# Substitutions in a nanobody against an aldehyde-activating protein

The target was an aldehyde-activating protein from Alphaproteobacteria: MTKMHTASCKCGRVSFEIELDSYNVGICHCSDCQKISGSHFANIYHKDEIKFQGAEFITVYDSSDWAKRAFCGVCGSNLYYKFKQAEGYSLAAGLFDDQRDFTLQTQLFVDKKPAYLNIANVTEDMTEAEIRAKYNF

The starting nanobody, numbered sequentially along its chain: EVQLVESGGGLVQPGRSLTLSCAASGSISDSNLMGWYRQAPGKQRELVAAIAGSRTSYADSVKGRFTISRDNAKNSIYLQMNSLRPEDTALYYCARFSGGFGREIYWGQGTQVTVSS

The two are predicted to dock like this:
Amino acid sequence: MTKMHTASCKCGRVSFEIELDSYNVGICHCSDCQKISGSHFANIYHKDEIKFQGAEFITVYDSSDWAKRAFCGVCGSNLYYKFKQAEGYSLAAGLFDDQRDFTLQTQLFVDKKPAYLNIANVTEDMTEAEIRAKYNF
Amino acid sequence: EVQLVESGGGLVQPGRSLTLSCAASGSISDSNLMGWYRQAPGKQRELVAAIAGSRTSYADSVKGRFTISRDNAKNSIYLQMNSLRPEDTALYYCARFSGGFGREIYWGQGTQVTVSS
């Protein structure tokens, strides 16, 4: 049985509530994620549309031909990455109030991970080349 | 398309051992994350053990009793289950993880393990 999960930005102006089909967390190490997030981007995937409370505070950045990114325009909290060729959202895992069931299972762009970082979890790892091949971009 | 076929389940007495096998058809690499999940009646499916390359991880409830392994020549993973307890009774699923943004999981049909005196 899935349960409702609540999430919000740091200032609370942007919030949402969704049922998660999966508790699998992925980490993206790509250079864009590093610049935008200040480090790797840990996220949970949600395939359905999200009704955001406080949507007027969301700033959407059209970061590339294949991606949109969003953050709270007041507090700067990273909200999501959205791959334009996919239906869902990669939601920043840190937004969720209850993360106790989350498990880290995937790393993306592992060839871009900085040398100072070592992640001990046993994960499905993909390089940039593997990701580009999977999605043809 | 990868298909996963589990085998090796059965009825055993507490304290005994079983080995589960999962044969994968299709193309998989040594670095792909594969694992075993289990689901007892009325409970959520839970991760038991995972393997990617030489790295392994286990649920706390099975550490020291269960061992996951991979045989690349046979395109298979195994779960050696020792010192079985009644609470290990469940339907055991082989899983292969798809990376990428969606993080899909491919499941086998499951093999039943029943531990009963």

All structures were predicted, and each outcome came from comparing computed interfaces, not from measurement.

Design 1. Changing the nanobody's glycine 99 to alanine and glycine 102 to valine gave a predicted loss. In CDR3, Gly99 had lain lightly against target Thr106, Glu124, Met126 and Lys134, and Gly102 against target Tyr45 and Tyr135. The variant could not be placed reliably, so its contacts offered no explanation, and the starting design remained the running best.

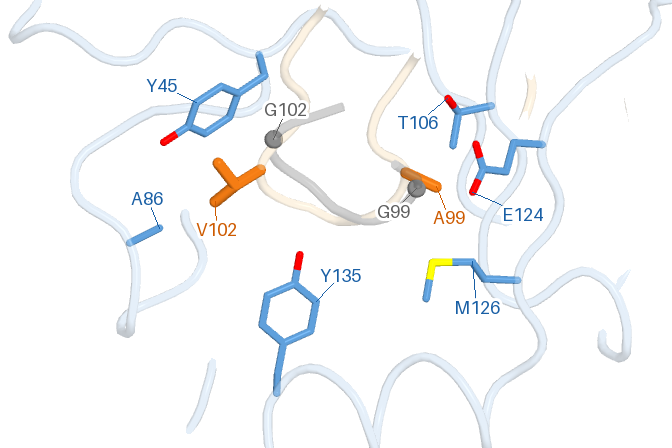
Glycine 99 to alanine and glycine 102 to valine near target Tyr45, Glu124 and Tyr135, with old side chains gray, new ones orange and target residues blue. These views use one predicted model apiece and draw its polar contacts as dashes; the text goes by what most predictions agree on, which may be fewer bonds.

Design 2. Serine 31 to lysine in CDR1 and serine 57 to glutamine in CDR2 were predicted to be harmless but no improvement, and were not kept. Lys31 formed a salt bridge with target Glu130, and Gln57 hydrogen-bonded to the backbone of target Val122. Binder Asn32 lost its hydrogen bond to target Glu124, perhaps offsetting these additions.

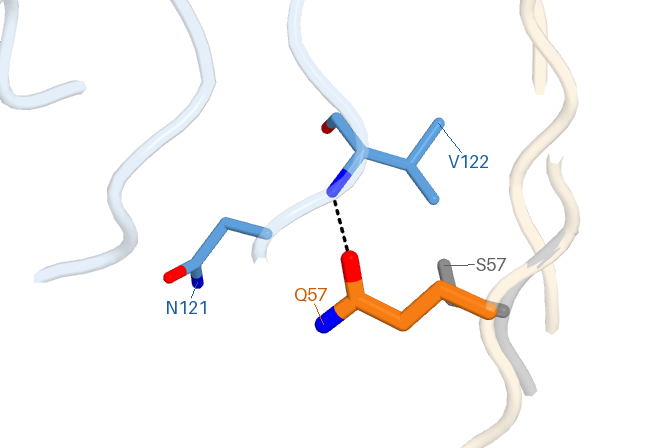
Serine 57 to glutamine, beside target Asn121 and Val122.

Design 3. Glycine 99 to phenylalanine with glycine 102 to leucine produced a large predicted loss. No dependable binding mode emerged. These side chains were bulkier than those in design 1 and the loss was greater, which suggested limited room at one or both positions.

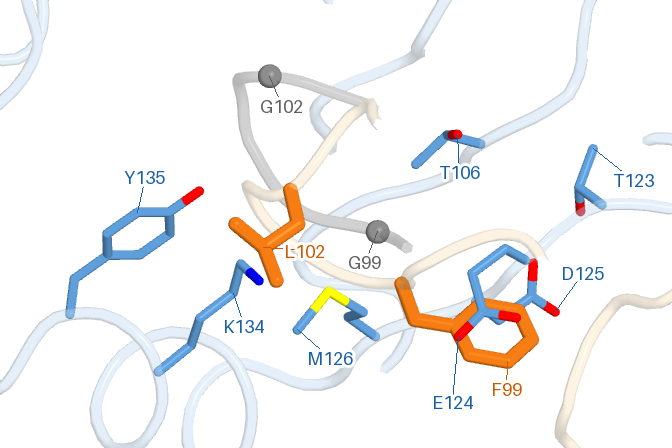
Glycine 99 to phenylalanine and glycine 102 to leucine, overlaid on the earlier pose near target Glu124, Met126 and Lys134.

Design 4. A predicted gain came from serine 31 to lysine, phenylalanine 97 to asparagine, glycine 102 to valine and arginine 103 to glutamine. Lys31 paired with target Glu130 and bonded to the backbone of target Asp125. In CDR3, Asn97 traded packing against target Gln105 for a hydrogen bond to target Thr106, while Val102 settled against target Tyr45. Gln103 gave up the arginine's packing but bonded to the target's Asn43 and Gly26 backbone. Binder Phe101 also reached target Phe109 and Ile131. No substitution could be credited alone, and all four entered the running best.

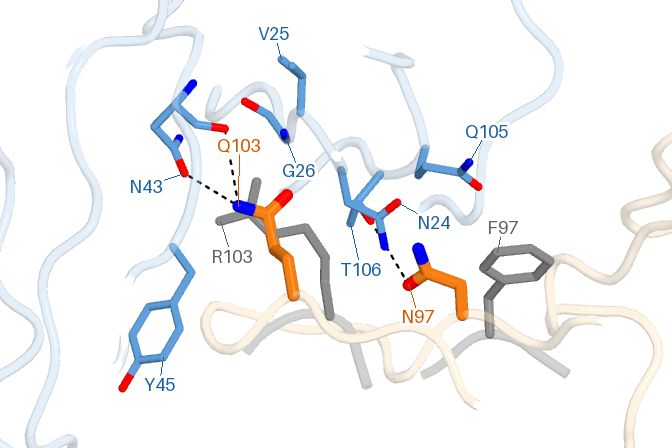
Arginine 103 to glutamine and phenylalanine 97 to asparagine, with target Gly26, Asn43, Gln105 and Thr106.

Design 5. Phenylalanine 101 to asparagine and valine 102 to isoleucine were predicted to be very harmful. Phe101 had occupied a hydrophobic pocket formed by target Tyr81, Phe83, Leu108, Phe109, Ile131 and Tyr135. A small polar amide would probably suit that pocket poorly, although the variant's placement was too uncertain to show this.

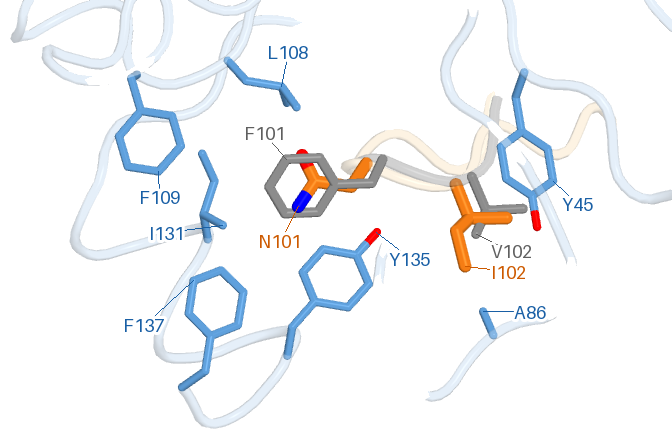
Phenylalanine 101 to asparagine and valine 102 to isoleucine, with target Tyr45, Leu108 and Tyr135.

Design 6. Leucine 33 to glycine, arginine 55 to isoleucine, threonine 56 to leucine and glutamine 103 to asparagine brought a large predicted loss. Leu33 had covered the target's Gln105 and Val122 through Glu124, and Arg55 had formed a salt bridge with target Asp125. Losing both side chains may have loosened the hold on that stretch, but there was no reliable complex to inspect.

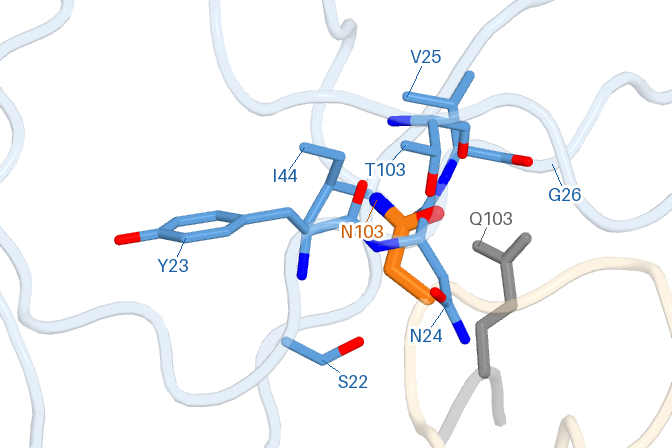
Glutamine 103 to asparagine, overlaid on the earlier pose near target Asn24, Val25 and Gly26.

Design 7. Arginine 55 to alanine with phenylalanine 101 to leucine was predicted to be strongly harmful. Ala55 still touched target Val122 but could not pair with target Asp125. Leu101 kept part of the pocket and met target Phe137, yet lost target Tyr81, Leu108 and Phe109, suggesting that hydrophobicity alone might not replace the ring. Binder Asn97 and Gln103 also lost their hydrogen bonds.

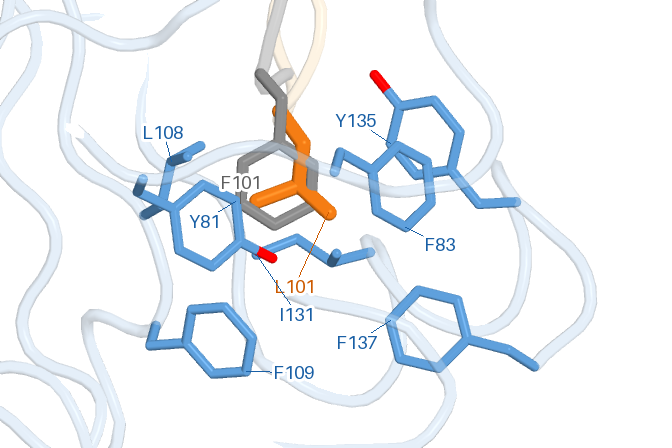
Phenylalanine 101 to leucine, among target Tyr81, Phe83, Leu108 and Tyr135.

Design 8. A large predicted loss followed isoleucine 51 to methionine and glycine 100 to leucine. Binder position 51 stayed at the margin of the interface. Leu100 gained packing against target Leu108, Met126, Ile131 and Tyr135, but neighbouring Phe101 lost target Leu108 and Phe109. The leucine may have competed with the ring for the same space.

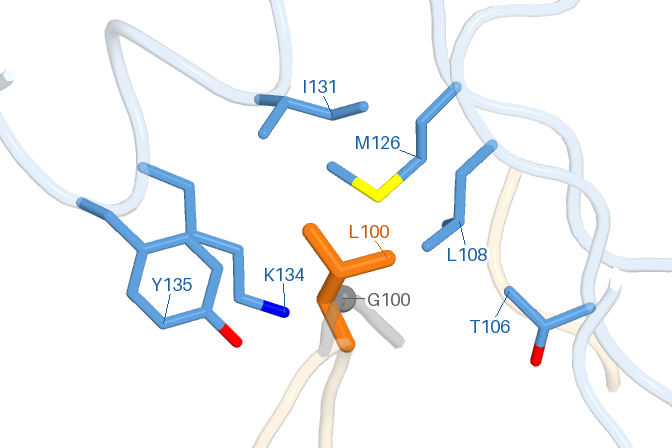
Glycine 100 to leucine, with target Leu108, Met126, Ile131 and Tyr135.

Design 9. Serine 57 to glutamate and glutamine 103 to asparagine were predicted to be harmful. Glu57 rested on target Val122 as the serine had. Asn103, one methylene shorter than glutamine, bonded to target Asn24 and Thr106 instead of Gly26 and Asn43, and binder Asn97 lost its bond to target Thr106. Reach may therefore have mattered as well as the amide.

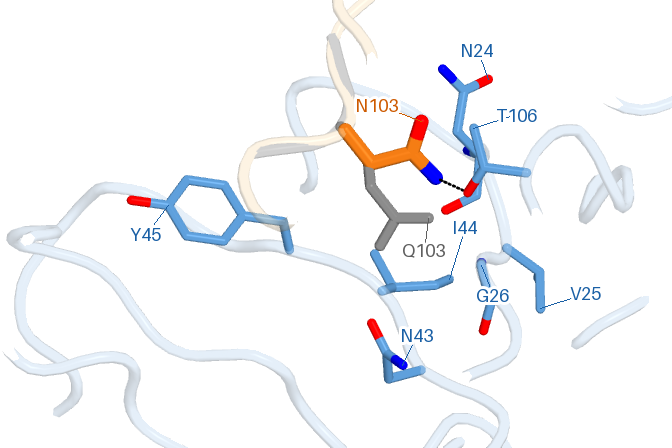
Glutamine 103 to asparagine, with target Asn24, Gly26, Asn43 and Thr106.

Design 10. Arginine 55 to lysine, glycine 99 to serine, glycine 100 to tyrosine and glutamate 104 to aspartate gave a large predicted loss. The modelled pose was unreliable. The substitutions at 55 and 104 preserved charge, which cast suspicion on replacing the two glycines near target Met126 and Lys134, though neither was tested alone.

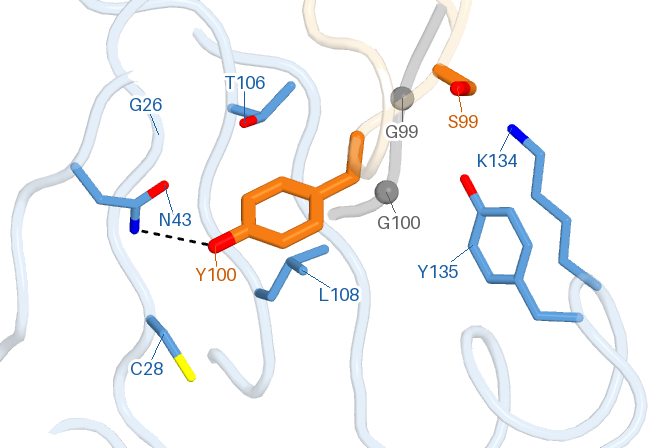
Glycine 100 to tyrosine and glycine 99 to serine, with target Leu108, Lys134 and Tyr135.

Design 11. In CDR1, asparagine 32 to threonine and leucine 33 to asparagine led to a predicted loss. Thr32, like its predecessor, only grazed target Glu124. Asn33 hydrogen-bonded to target Gln105 and Val122, but surrendered most of the leucine's packing and its backbone bond to target Glu124. New polar contacts, here and in CDR3, apparently did not compensate.

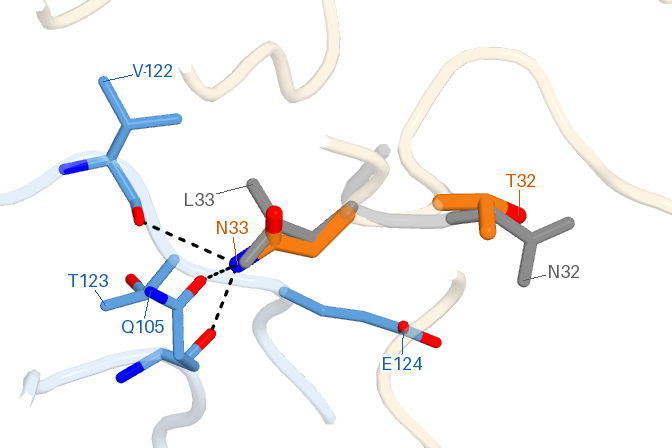
Leucine 33 to asparagine and asparagine 32 to threonine, with target Gln105, Val122 and Glu124.

Design 12. Leucine 33 to arginine and phenylalanine 101 to glycine were predicted to be harmful. Arg33 retained much of the packing and bonded to target Gln105 and Val122, but lost the backbone bond to target Glu124. Gly101 had no side chain to fill the pocket, and binder Val102 came off target Tyr45. Either substitution could have accounted for the loss.

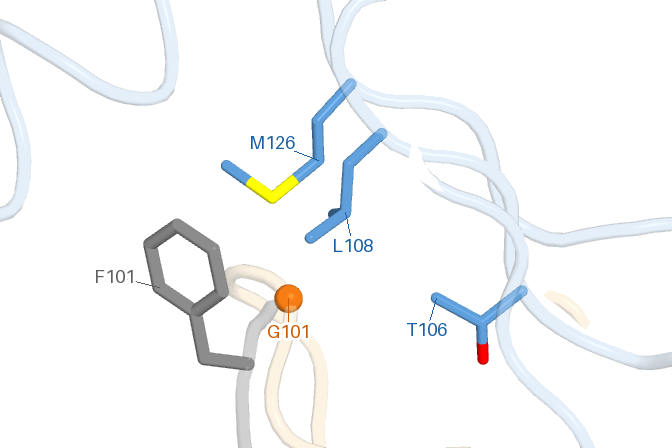
Phenylalanine 101 to glycine, with the old binder overlaid on the new pose near target Thr106, Leu108 and Met126.

Design 13. Lysine 31 to glutamate with leucine 33 to phenylalanine left the prediction essentially unchanged. Reversing the charge removed the salt bridge to target Glu130. Phe33 lay against target Gln105 and Val122 and kept the backbone bond to target Glu124, while binder Ala52 gained contact with target Thr123. The effects may have cancelled or both been small, and the running best stayed as it was.

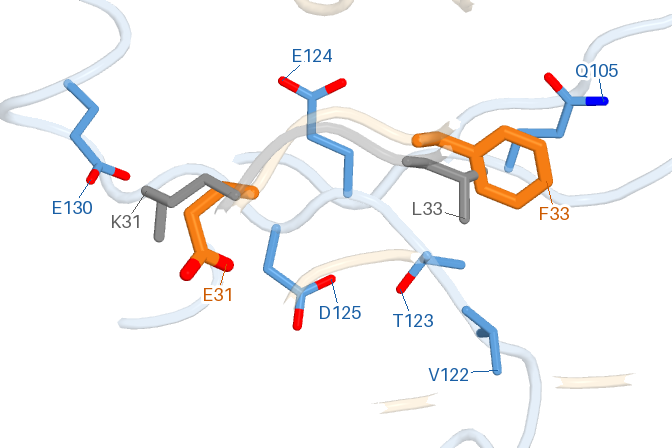
Leucine 33 to phenylalanine and lysine 31 to glutamate, with target Gln105, Val122 and Glu130.

Design 14. Leucine 33 to isoleucine, isoleucine 51 to threonine, glycine 100 to tyrosine and phenylalanine 101 to isoleucine amounted to a predicted loss. Contacts at binder positions 33 and 51 were unchanged. Tyr100 spread over target Leu108, Met126 and Ile131, whereas Ile101 kept only target Phe83 and Tyr135 from the ring's pocket. Packing at 100 seemed a poor exchange, although binder Arg55 also lost its salt bridge.

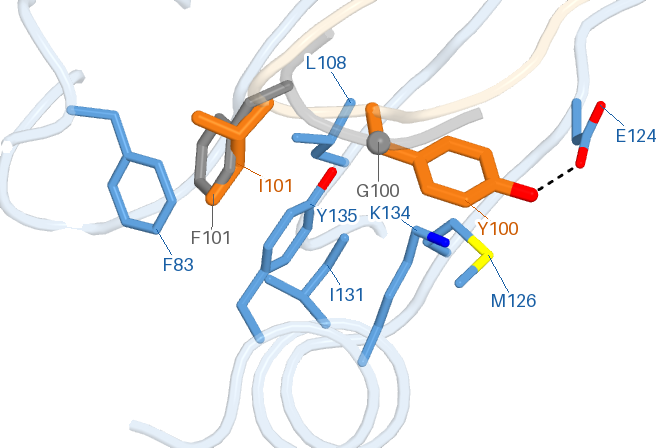
Phenylalanine 101 to isoleucine and glycine 100 to tyrosine, with target Phe83, Leu108 and Tyr135.

Design 15. Glutamate 104 to threonine and isoleucine 105 to asparagine were predicted to be helpful. Glu104 had made little contact, whereas Thr104 rested against target Ser22. Binder Asn105 replaced nonpolar packing against target Asn24 with a hydrogen bond. Small neutral polar side chains plausibly matched this polar edge better, and both were carried into the running best.

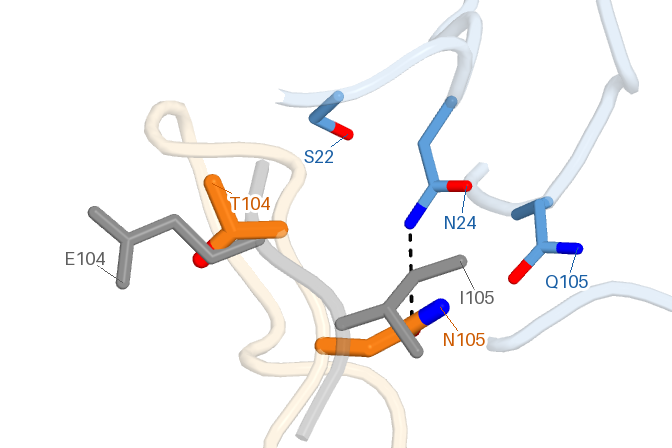
Isoleucine 105 to asparagine and glutamate 104 to threonine, with target Ser22 and Asn24.

Design 16. Leucine 33 to phenylalanine with serine 98 to asparagine yielded a predicted gain. Phe33 repeated its contacts from design 13, with binder Ala52 again meeting target Thr123 and binder Asn97 switching from target Thr106 to Gln105. Ser98 had only brushed target Lys134, but Asn98 bonded to it through the binder's backbone, perhaps reflecting an adjusted loop. Their contributions could not be separated, and both joined the running best.

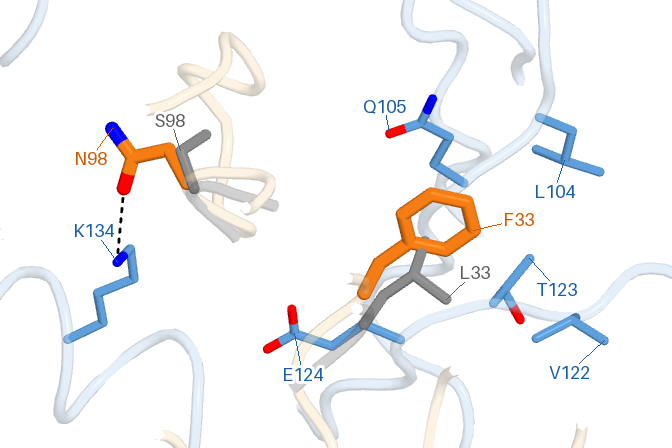
Leucine 33 to phenylalanine and serine 98 to asparagine, with target Gln105, Val122 and Lys134.

Design 17. Threonine 56 to isoleucine and glycine 100 to isoleucine were predicted to be very harmful. Binder position 56 remained peripheral. Ile100 contacted target Leu108, Met126, Ile131 and Tyr135, but binder Asn97 and Asn98 lost their hydrogen bonds and Phe101 lost target Tyr81. As in design 8, bulk at 100 appeared to disturb its neighbours.

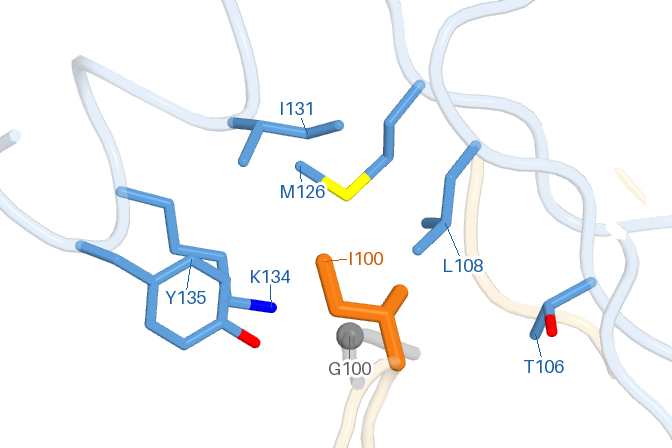
Glycine 100 to isoleucine, with target Leu108, Met126, Ile131 and Tyr135.

Design 18. Alanine 52 to threonine, glycine 100 to leucine, valine 102 to tyrosine and glutamine 103 to leucine caused a large predicted loss. Gln103 had bonded to target Asn24, Gly26, Asn43 and Thr106. Removing its amide while crowding the loop was a plausible cause, but no trustworthy pose was available to check this.

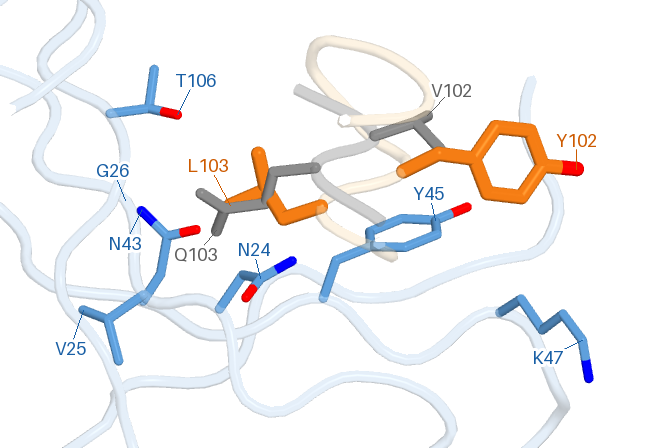
Glutamine 103 to leucine and valine 102 to tyrosine, with target Gly26, Asn43 and Tyr45.

Design 16 was the overall best, with a confidently modelled interface and a large predicted gain over the start: EVQLVESGGGLVQPGRSLTLSCAASGSISDKNFMGWYRQAPGKQRELVAAIAGSRTSYADSVKGRFTISRDNAKNSIYLQMNSLRPEDTALYYCARNNGGFVQTNYWGQGTQVTVSS

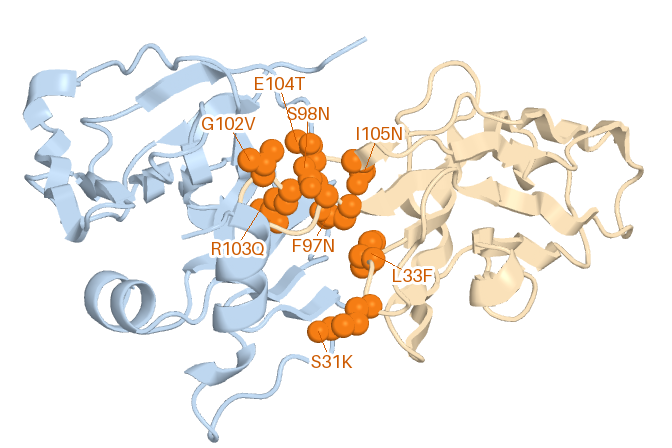
The final complex, with the target pale blue, the binder pale orange and side chains that differ from the start as orange spheres.

The predictions favored an aromatic anchor surrounded by neutral polar contacts. Binder Phe101 filled the target's hydrophobic pocket, with Val102 against target Tyr45. Gln103 supplied an amide long enough to reach target Gly26 and Asn43, while binder Asn97, Thr104 and Asn105 met target Gln105, Ser22 and Asn24, respectively. Outside CDR3, the favored designs placed leucine or phenylalanine at 33 and arginine at 55 against target Val122, with Lys31 facing target Glu130.

The predictions argued against replacing the binder's Gly99 or Gly100, removing the ring at 101, shortening Gln103 or making position 33 polar. Because substitutions always came in groups, these preferences remained inferences. Added packing repeatedly failed to help when it came at the expense of the contacts around Phe101.